The target is a GGDEF domain-containing protein from Dorea longicatena: MRVFFYVKIYAFLSVSINHVEYFKGKYGMLYTENILRKGVQIFQKSTKEDVKICRVSENIFYFWLMESVELEIYIQQLKEAFRKKGEEEDLPFSFSNGIVI

The starting design is an antibody Fv: VH: DVQLQESGPSLVKPSQTLSLTCSVTGDVSNVNRLSWIRKFPGNRLEYMGYVNFDGSTLYNPSLKSRISITRDTSKNQYYLDLNSVTTEDTATYYCANYSLKYWGQGTLVTVSA VL: DIVLTQSPATLSVTPGNSVSLSCRASQSVSSFLHWYQQKSHESPRLLIKFATTLESGIPSRFSGSGSGTDFTLSINSVETEDFGMYFCQQSSSTPKTFGGGTKLEIK

The two are predicted to dock like this:
Amino acid sequence: MRVFFYVKIYAFLSVSINHVEYFKGKYGMLYTENILRKGVQIFQKSTKEDVKICRVSENIFYFWLMESVELEIYIQQLKEAFRKKGEEEDLPFSFSNGIVI
Amino acid sequence: DVQLQESGPSLVKPSQTLSLTCSVTGDVSNVNRLSWIRKFPGNRLEYMGYVNFDGSTLYNPSLKSRISITRDTSKNQYYLDLNSVTTEDTATYYCANYSLKYWGQGTLVTVSA
Amino acid sequence: DIVLTQSPATLSVTPGNSVSLSCRASQSVSSFLHWYQQKSHESPRLLIKFATTLESGIPSRFSGSGSGTDFTLSINSVETEDFGMYFCQQSSSTPKTFGGGTKLEIK
């Protein structure tokens, strides 16, 4: 008797934290790193067994999502967390994303 | 620590433009978006709109095209223009940051003939 | 526009007693509901952000609860400096809107 794990199609999510160059130019590096740290904290809280996250540059992150993840809901939850954090800190805090199935 | 201060005339005649300035001092990095709010007689608060860090704006539909919020980032000053005022625009006007944590002291503007 | 209905309009209390102030939203605002105090001739003072988070520098006798449409501001052991107007404010939808206020006055 054999049990097979099925790993269905990964969704690939590219996430870019917005406005980094604007804030770096206007307020400097320390301010900008604090913004990025807050984004990283949100991503760290969103990590779970069926989501893998890799930081590929200063403000760009790749997400690998197993099929068990409701992709639209997951993205919506991330955007809600950014909106809440942006309101808390008075930051124009958002990200842009791309999807590959 | 950031401070906001409203300034402008306290009396405006009907049909004229109400013009106010908000000056931001201290840690200006805490004010990336600037809001205007007004309080009518009778304690009703109305959010008027804001100007974003890039100069774009969002206005309360109740004010339609009468409102303009602008900024001068070199002076850390923000401006409210409200056109074609009536006595119903009599209120205390506040500037605040976007999250409405930091507020100016408010300035009473009376619209009267 | 999201309508915030505060009740009661006026609340009379003897200092030392506890009170609760209600704010009801016409549609869900999730946790994007904030509480302000405004005393005569002063600007609004943020007390509670995101329904439950106490703003820095605000006494711990203030607390908030609720989510969605029903929210409560609680003041444990009211002090004389607490008398004044209290407003809820939502940031879930544009435009941001305020409740009509609750006046907290000495009994």

Numbering is sequential along each chain. Binder residues are marked HC (heavy chain) or LC (light chain), and unmarked residues belong to the target. The site comprises a largely aromatic patch (H19, Y22, Y27, Y31), a charged helix (E80, R83, K84, E87, E88) and the loop from D90 to P92. Initially, CDR-H1 and CDR-H2 cover the patch and loop, CDR-H3 meets E87 and D90, and the LC lies against the helix. All structures and effects described here are computed, and none rests on a binding measurement.

Round 1 substitutes Y to F at HC position 98. In simulations of the complex, this variant binds about as favorably as the reference, the best design so far, which here is the starting design. HC Y98 rests against E87 and hydrogen-bonds to D90 through its backbone, whereas phenylalanine only grazes both. The looser contact has no evident cost, but the substitution is not kept.

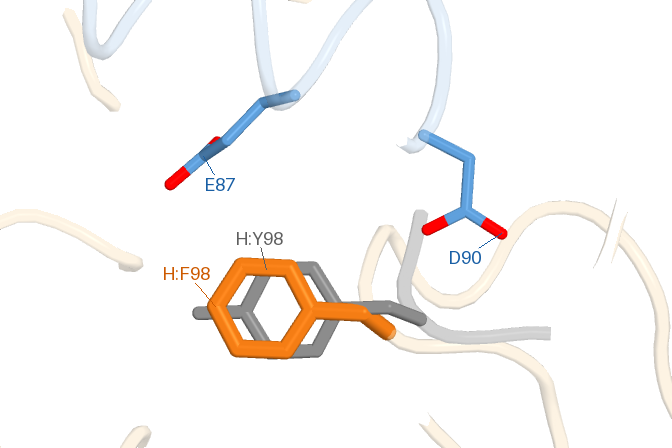
Y to F at HC position 98, with the old side chain in gray, the new in orange, and target E87 and D90 in blue. In every panel, a dashed line is a polar contact in that particular model; the discussion ignores those that don't recur across predictions.

Round 2 combines K to R at HC position 101 with F to Y at LC position 32, and predicted affinity holds. Neither residue at HC 101 engages the target steadily. LC Y32 adds a hydrogen bond to E80 but gives up K84, while HC R33 loses its packing against P92. These changes may offset each other, and the reference stands.

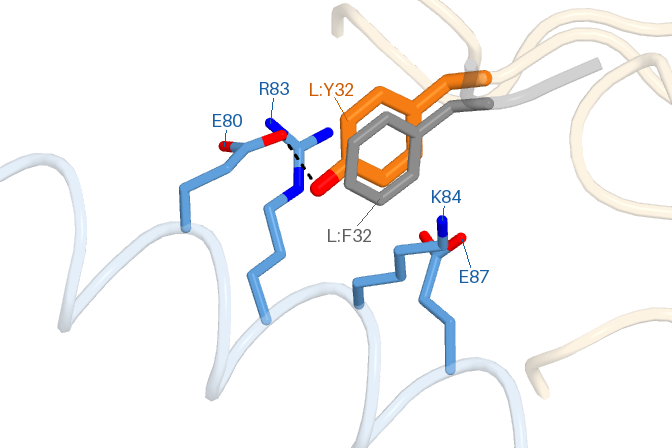
F to Y at LC position 32, beside target E80, R83, K84 and E87.

In round 3, the binder with N to H at HC position 30 and F to Q at LC position 32 should bind less avidly than the reference. No reliable pose emerges. HC N30 had only brushed D90, while LC F32 lay against E80, R83 and K84, so loss of the ring is a plausible, though unisolated, cause. Both substitutions are dropped.

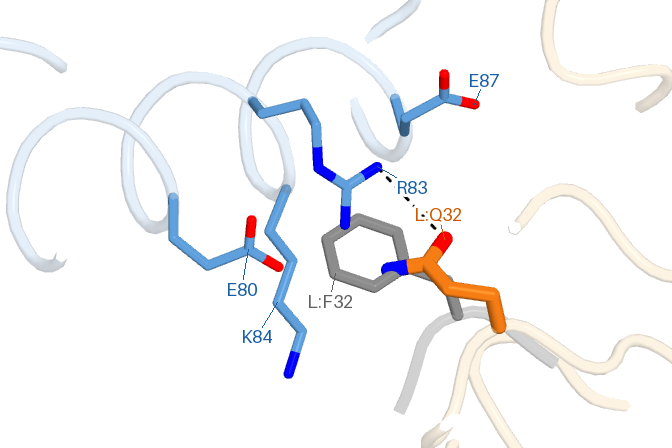
F to Q at LC position 32, with target E80, R83, K84 and E87.

If N to R at HC position 30 is introduced, as in round 4, the predicted verdict for binding is essentially no change. Arginine, like asparagine, scarcely reaches D90 and forms no salt bridge. Packing of HC N32 on P92 and HC Y98 on E87 lapses without apparent penalty. The starting design remains the reference.

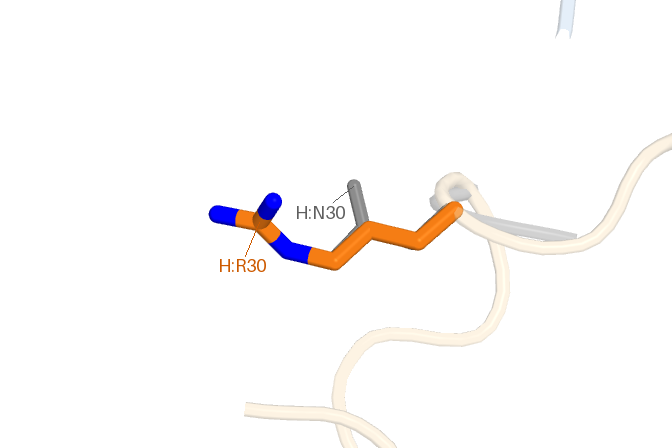
N to R at HC position 30, with no target residue near enough to draw.

Round 5 makes three HC substitutions: R to K at position 33, F to Y at position 53 and S to H at position 99. In simulations, the variant binds far less favorably than the reference. Previously, HC R33 bonded to the L91 backbone, HC F53 lay against H19, Y22 and P92, and HC S99 touched E87. The variant cannot be placed with confidence, so the cause is unresolved, and all three are discarded.

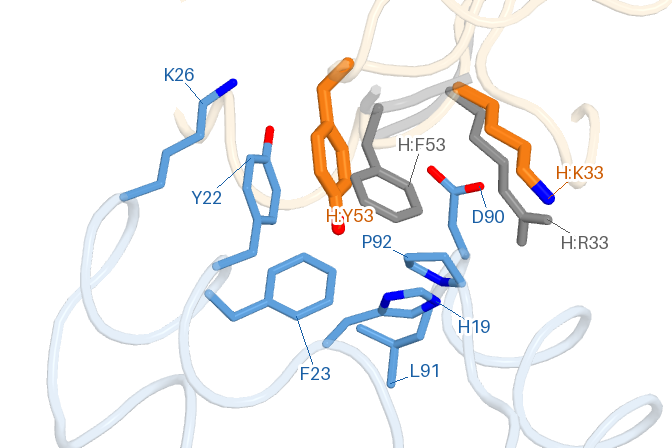
F to Y at HC position 53 and R to K at HC position 33, overlaid on the earlier pose, with target H19, Y22, F23, K26 and D90 to P92.

Round 6 introduces N to P at HC positions 32 and 97, with Y to L at HC position 98. As a result, predicted affinity increases. The asparagines' hydrogen bonds to Y27 and D90 disappear; instead, both prolines lie against D90, and HC P32 also meets P92. HC L98 keeps the backbone bond to D90. HC R33 gains a bond to the G86 backbone, HC S99 a backbone bond to D90, and HC F53 contact with F23, although LC S92 loses its bond to R83. Proline restricts backbone motion and may hold the CDRs in a suitable shape, but no single substitution can be credited. This variant becomes the reference.

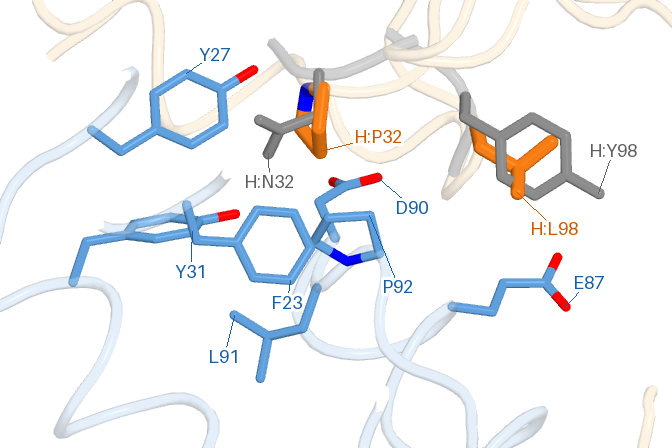
N to P at HC position 32 and Y to L at HC position 98, among target F23, Y27, Y31, E87 and D90 to P92.

In round 7, the binder with L to K at HC position 98 should bind less avidly than the reference. Lysine forms a salt bridge with E87, but this position's backbone bond to D90 is lost, as is the packing of HC P32 on D90. The ion pair apparently fails to repay a looser hold on the loop, and leucine stays.

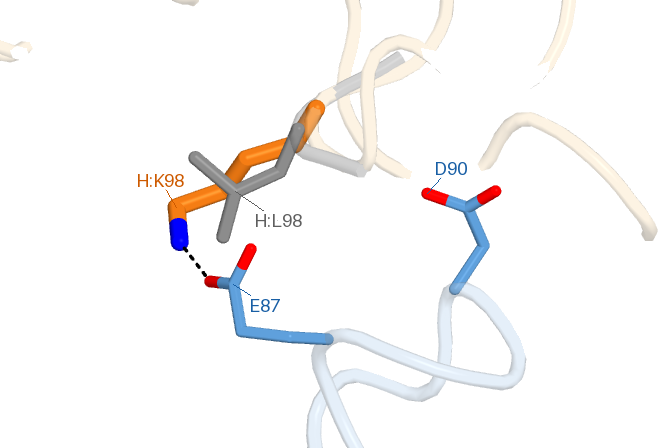
L to K at HC position 98, near target E87 and D90.

Round 8 brings F to Y at HC position 53, K to I at LC position 49 and F to Y at LC position 50. The predicted verdict is severe impairment. Both tyrosines preserve their predecessors' packing and add hydrogen bonds, HC Y53 to H19 and Y22, and LC Y50 to the K84 backbone. LC I49 still touches E88 but cannot form lysine's salt bridge. That loss, or the cost of stripping water from the hydroxyls, may outweigh the new bonds. None of the three is retained.

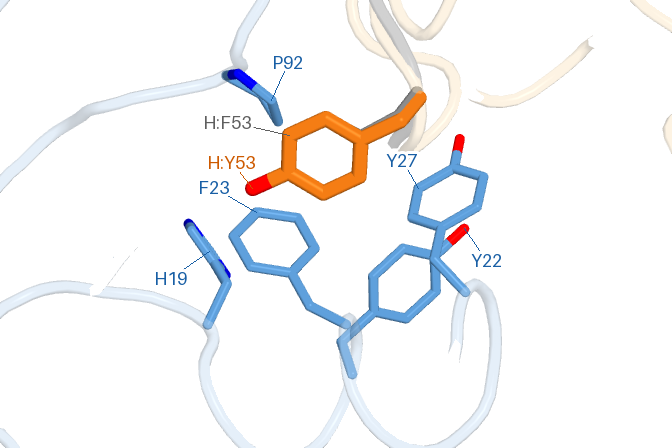
F to Y at HC position 53, with target H19, Y22, F23, Y27 and P92.

Round 9 substitutes P to M at HC position 97. In the simulated complex, the variant binds far less favorably than the reference. Methionine hardly meets D90, where proline sat closely. HC R33 gains contact with D90, but HC S29 leaves Y27 and Y31, and HC P32 leaves P92. Such distant losses suggest that the proline, which stays, helps position the HC across the site.

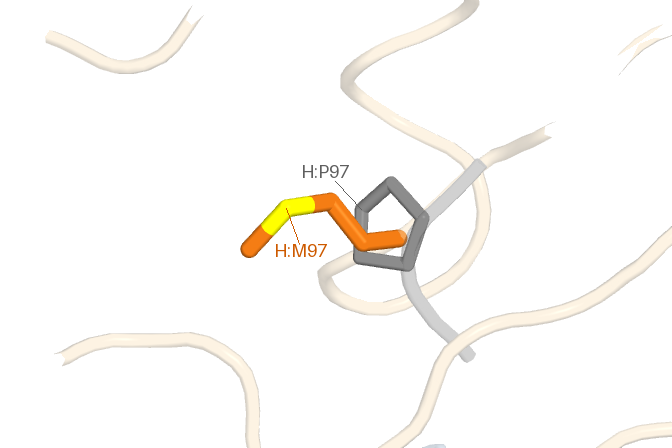
P to M at HC position 97, with the old binder overlaid on the new pose and no target residue close enough to draw.

Round 10 pairs N to R at HC position 30 with L to F at HC position 98. As a result, computed affinity increases. HC R30 still only skims D90. HC F98 keeps the backbone bond to D90 and adds packing against E87, which LC F50 now also touches, although HC P32 loses contact with D90. The contacts point toward the ring, but neither substitution is tested alone in this background. Both enter the reference.

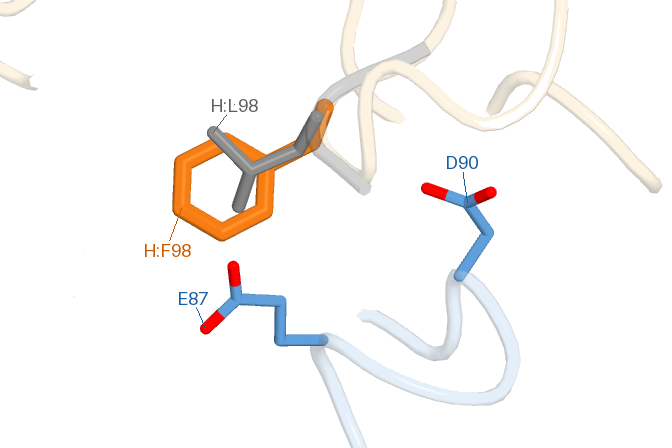
L to F at HC position 98, beside target E87 and D90.

In round 11, the binder with F to Q at LC position 32 and S to W at LC position 92 is expected to bind less avidly than the reference. LC Q32 trades packing against R83 and K84 for a hydrogen bond to R83. LC W92 reaches E80, where serine had merely grazed R83. As in round 3, removing the ring accompanies a decline, and the pair is set aside.

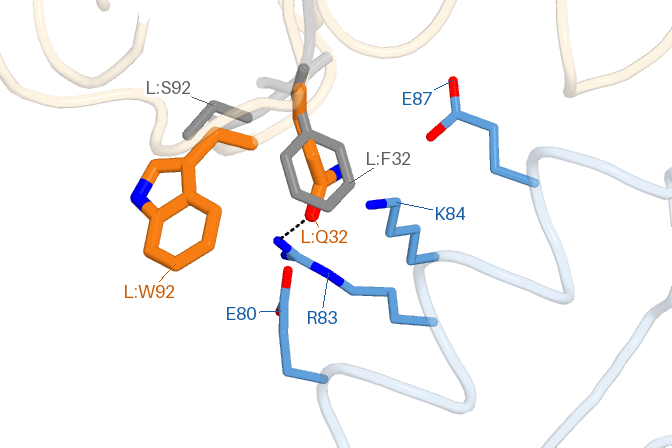
F to Q at LC position 32 and S to W at LC position 92, with target E80, R83, K84 and E87.

If P to D at HC position 97, F to H at LC position 50 and K to H at LC position 96 are introduced, as in round 12, the modelled verdict is marked impairment. HC D97 places a negative charge beside D90, LC H50 keeps E88 but loses K84 and E87, and LC H96 forfeits the salt bridge to E87. HC F98 disengages, and HC R33 exchanges its L91 bond for a salt bridge to D90, while HC T73 and HC N76 bond to K26. Repulsion and lost anchoring may together shift the binder. The reference is unchanged.

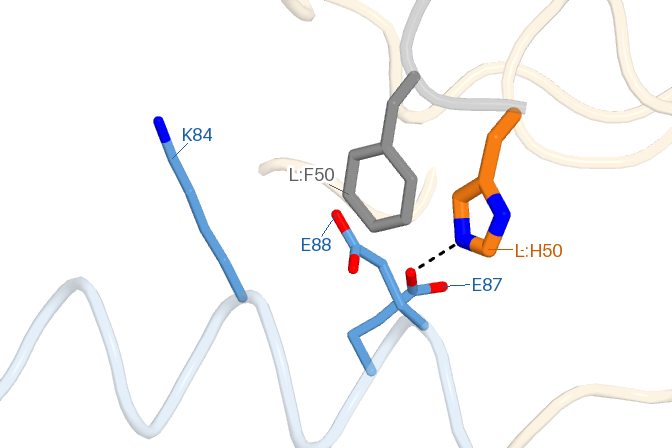
F to H at LC position 50, near target K84, E87 and E88.

Round 13 combines S to H at HC position 99 with F to L at LC position 32. In simulations, binding is far less favorable than for the reference. No dependable pose is found. HC S99 had bonded to D90 through both side chain and backbone, and histidine may be too bulky there, although the ring that met R83 and K84 is also gone. Neither substitution is kept.

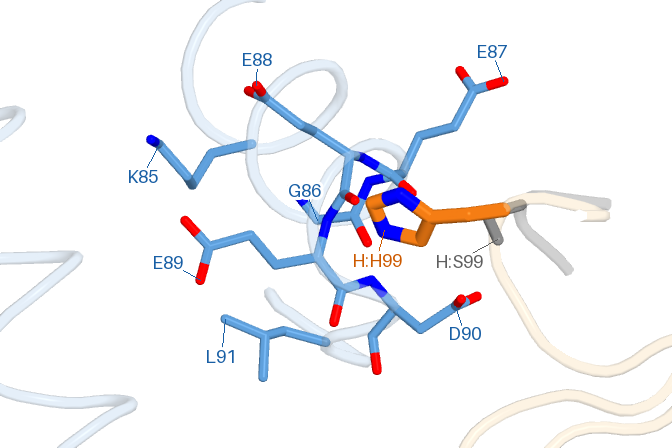
S to H at HC position 99, overlaid on the earlier pose, with target K85 to L91.

Round 14 substitutes F to Y at LC position 32 alone, and predicted affinity increases. The ring still lies against R83 and K84, and the residue now both touches and hydrogen-bonds to E80. Tyrosine thus seems to add a polar contact without sacrificing packing. Its lack of benefit in round 2 may reflect the accompanying substitution or the earlier HC loops. It joins the reference.

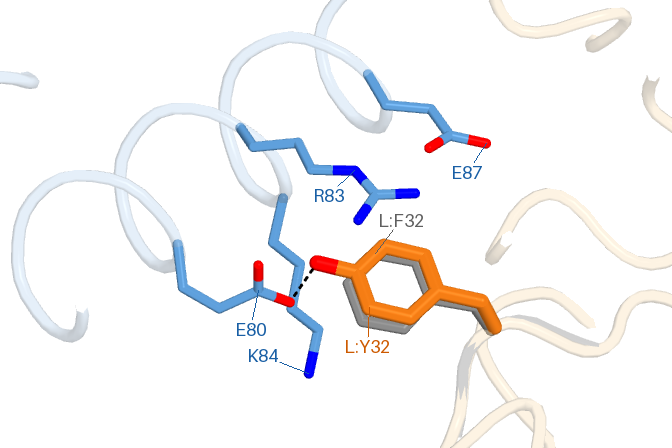
F to Y at LC position 32, among target E80, R83, K84 and E87.

In round 15, the binder with F to L at HC position 53 and K to P at LC position 49 should bind far less avidly than the reference. The smaller HC L53 retains Y22 and P92 but loses H19 and F23, while LC P49 loses both packing and the salt bridge with E88. Either loss could matter, and both substitutions are rejected.

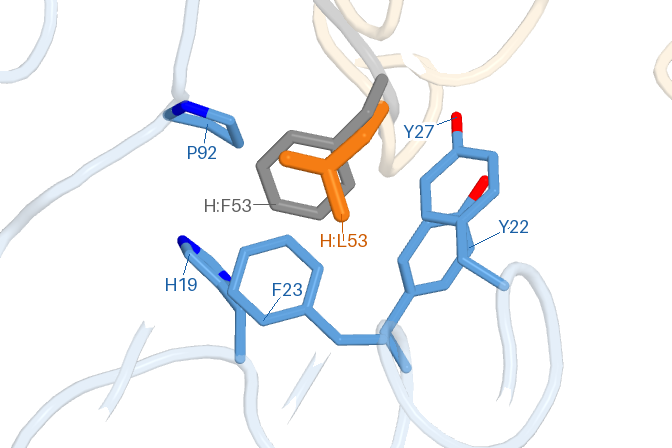
F to L at HC position 53, with target H19, Y22, F23, Y27 and P92.

Round 16 introduces R to L at HC position 30, S to A at HC position 99 and Y to M at LC position 32. The predicted verdict is a large impairment. HC 30 remains peripheral. HC A99 touches D90 without hydrogen-bonding, and LC M32 meets E87 instead of E80, R83 and K84. HC P97 and HC F98 lose their hold on D90 and HC K101 its bond to the E88 backbone, probably outweighing a new salt bridge between HC R33 and D90. The reference stands.

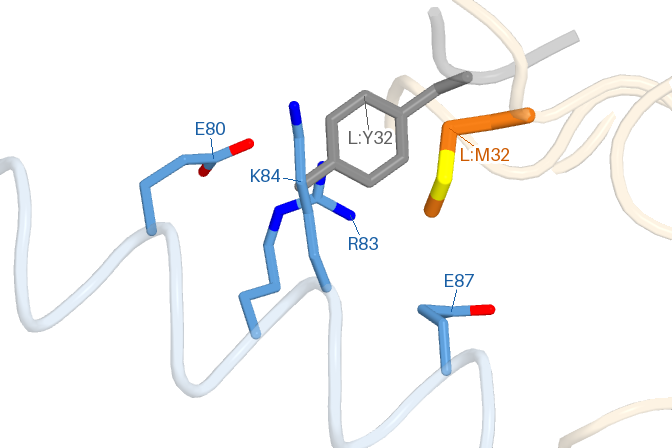
Y to M at LC position 32, beside target E80, R83, K84 and E87.

The best design overall is that of round 14, carrying HC R30, HC P32, HC P97, HC F98 and LC Y32: VH: DVQLQESGPSLVKPSQTLSLTCSVTGDVSRVPRLSWIRKFPGNRLEYMGYVNFDGSTLYNPSLKSRISITRDTSKNQYYLDLNSVTTEDTATYYCAPFSLKYWGQGTLVTVSA VL: DIVLTQSPATLSVTPGNSVSLSCRASQSVSSYLHWYQQKSHESPRLLIKFATTLESGIPSRFSGSGSGTDFTLSINSVETEDFGMYFCQQSSSTPKTFGGGTKLEIK

It is predicted to bind far better than the starting design, although confidence in its modelled interface is moderate.

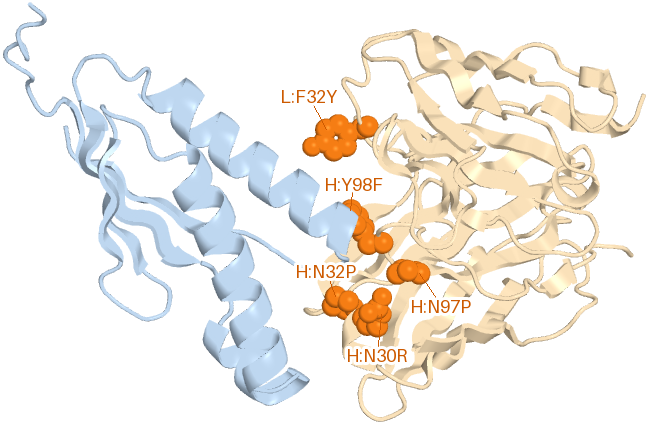
The final complex, with the target in pale blue, the binder in pale orange and side chains that differ from the start as orange spheres.

The predictions favor a binder that holds the D90 loop through shape and hydrogen bonds. This means prolines at HC 32 and HC 97, a phenyl ring against E87 at HC 98 with its backbone bonded to D90, a small hydroxyl side chain at HC 99, and arginine at HC 33 to reach the G86 and L91 backbones. Aromatic residues carry the flanks: HC F53 against H19, Y22, F23 and P92, and LC Y32 and LC F50 along the charged helix, where LC K49 pairs with E88.

The predictions disfavor methionine at HC 97 and lysine at HC 98. Less certainly, because the evidence comes from combined substitutions, they argue against an acid beside D90, a nonaromatic residue at LC 32, and replacement of HC F53, HC S99, LC K49, LC F50 or LC K96. An added hydrogen bond or salt bridge appears most useful when the existing packing and the hold on D90 survive it.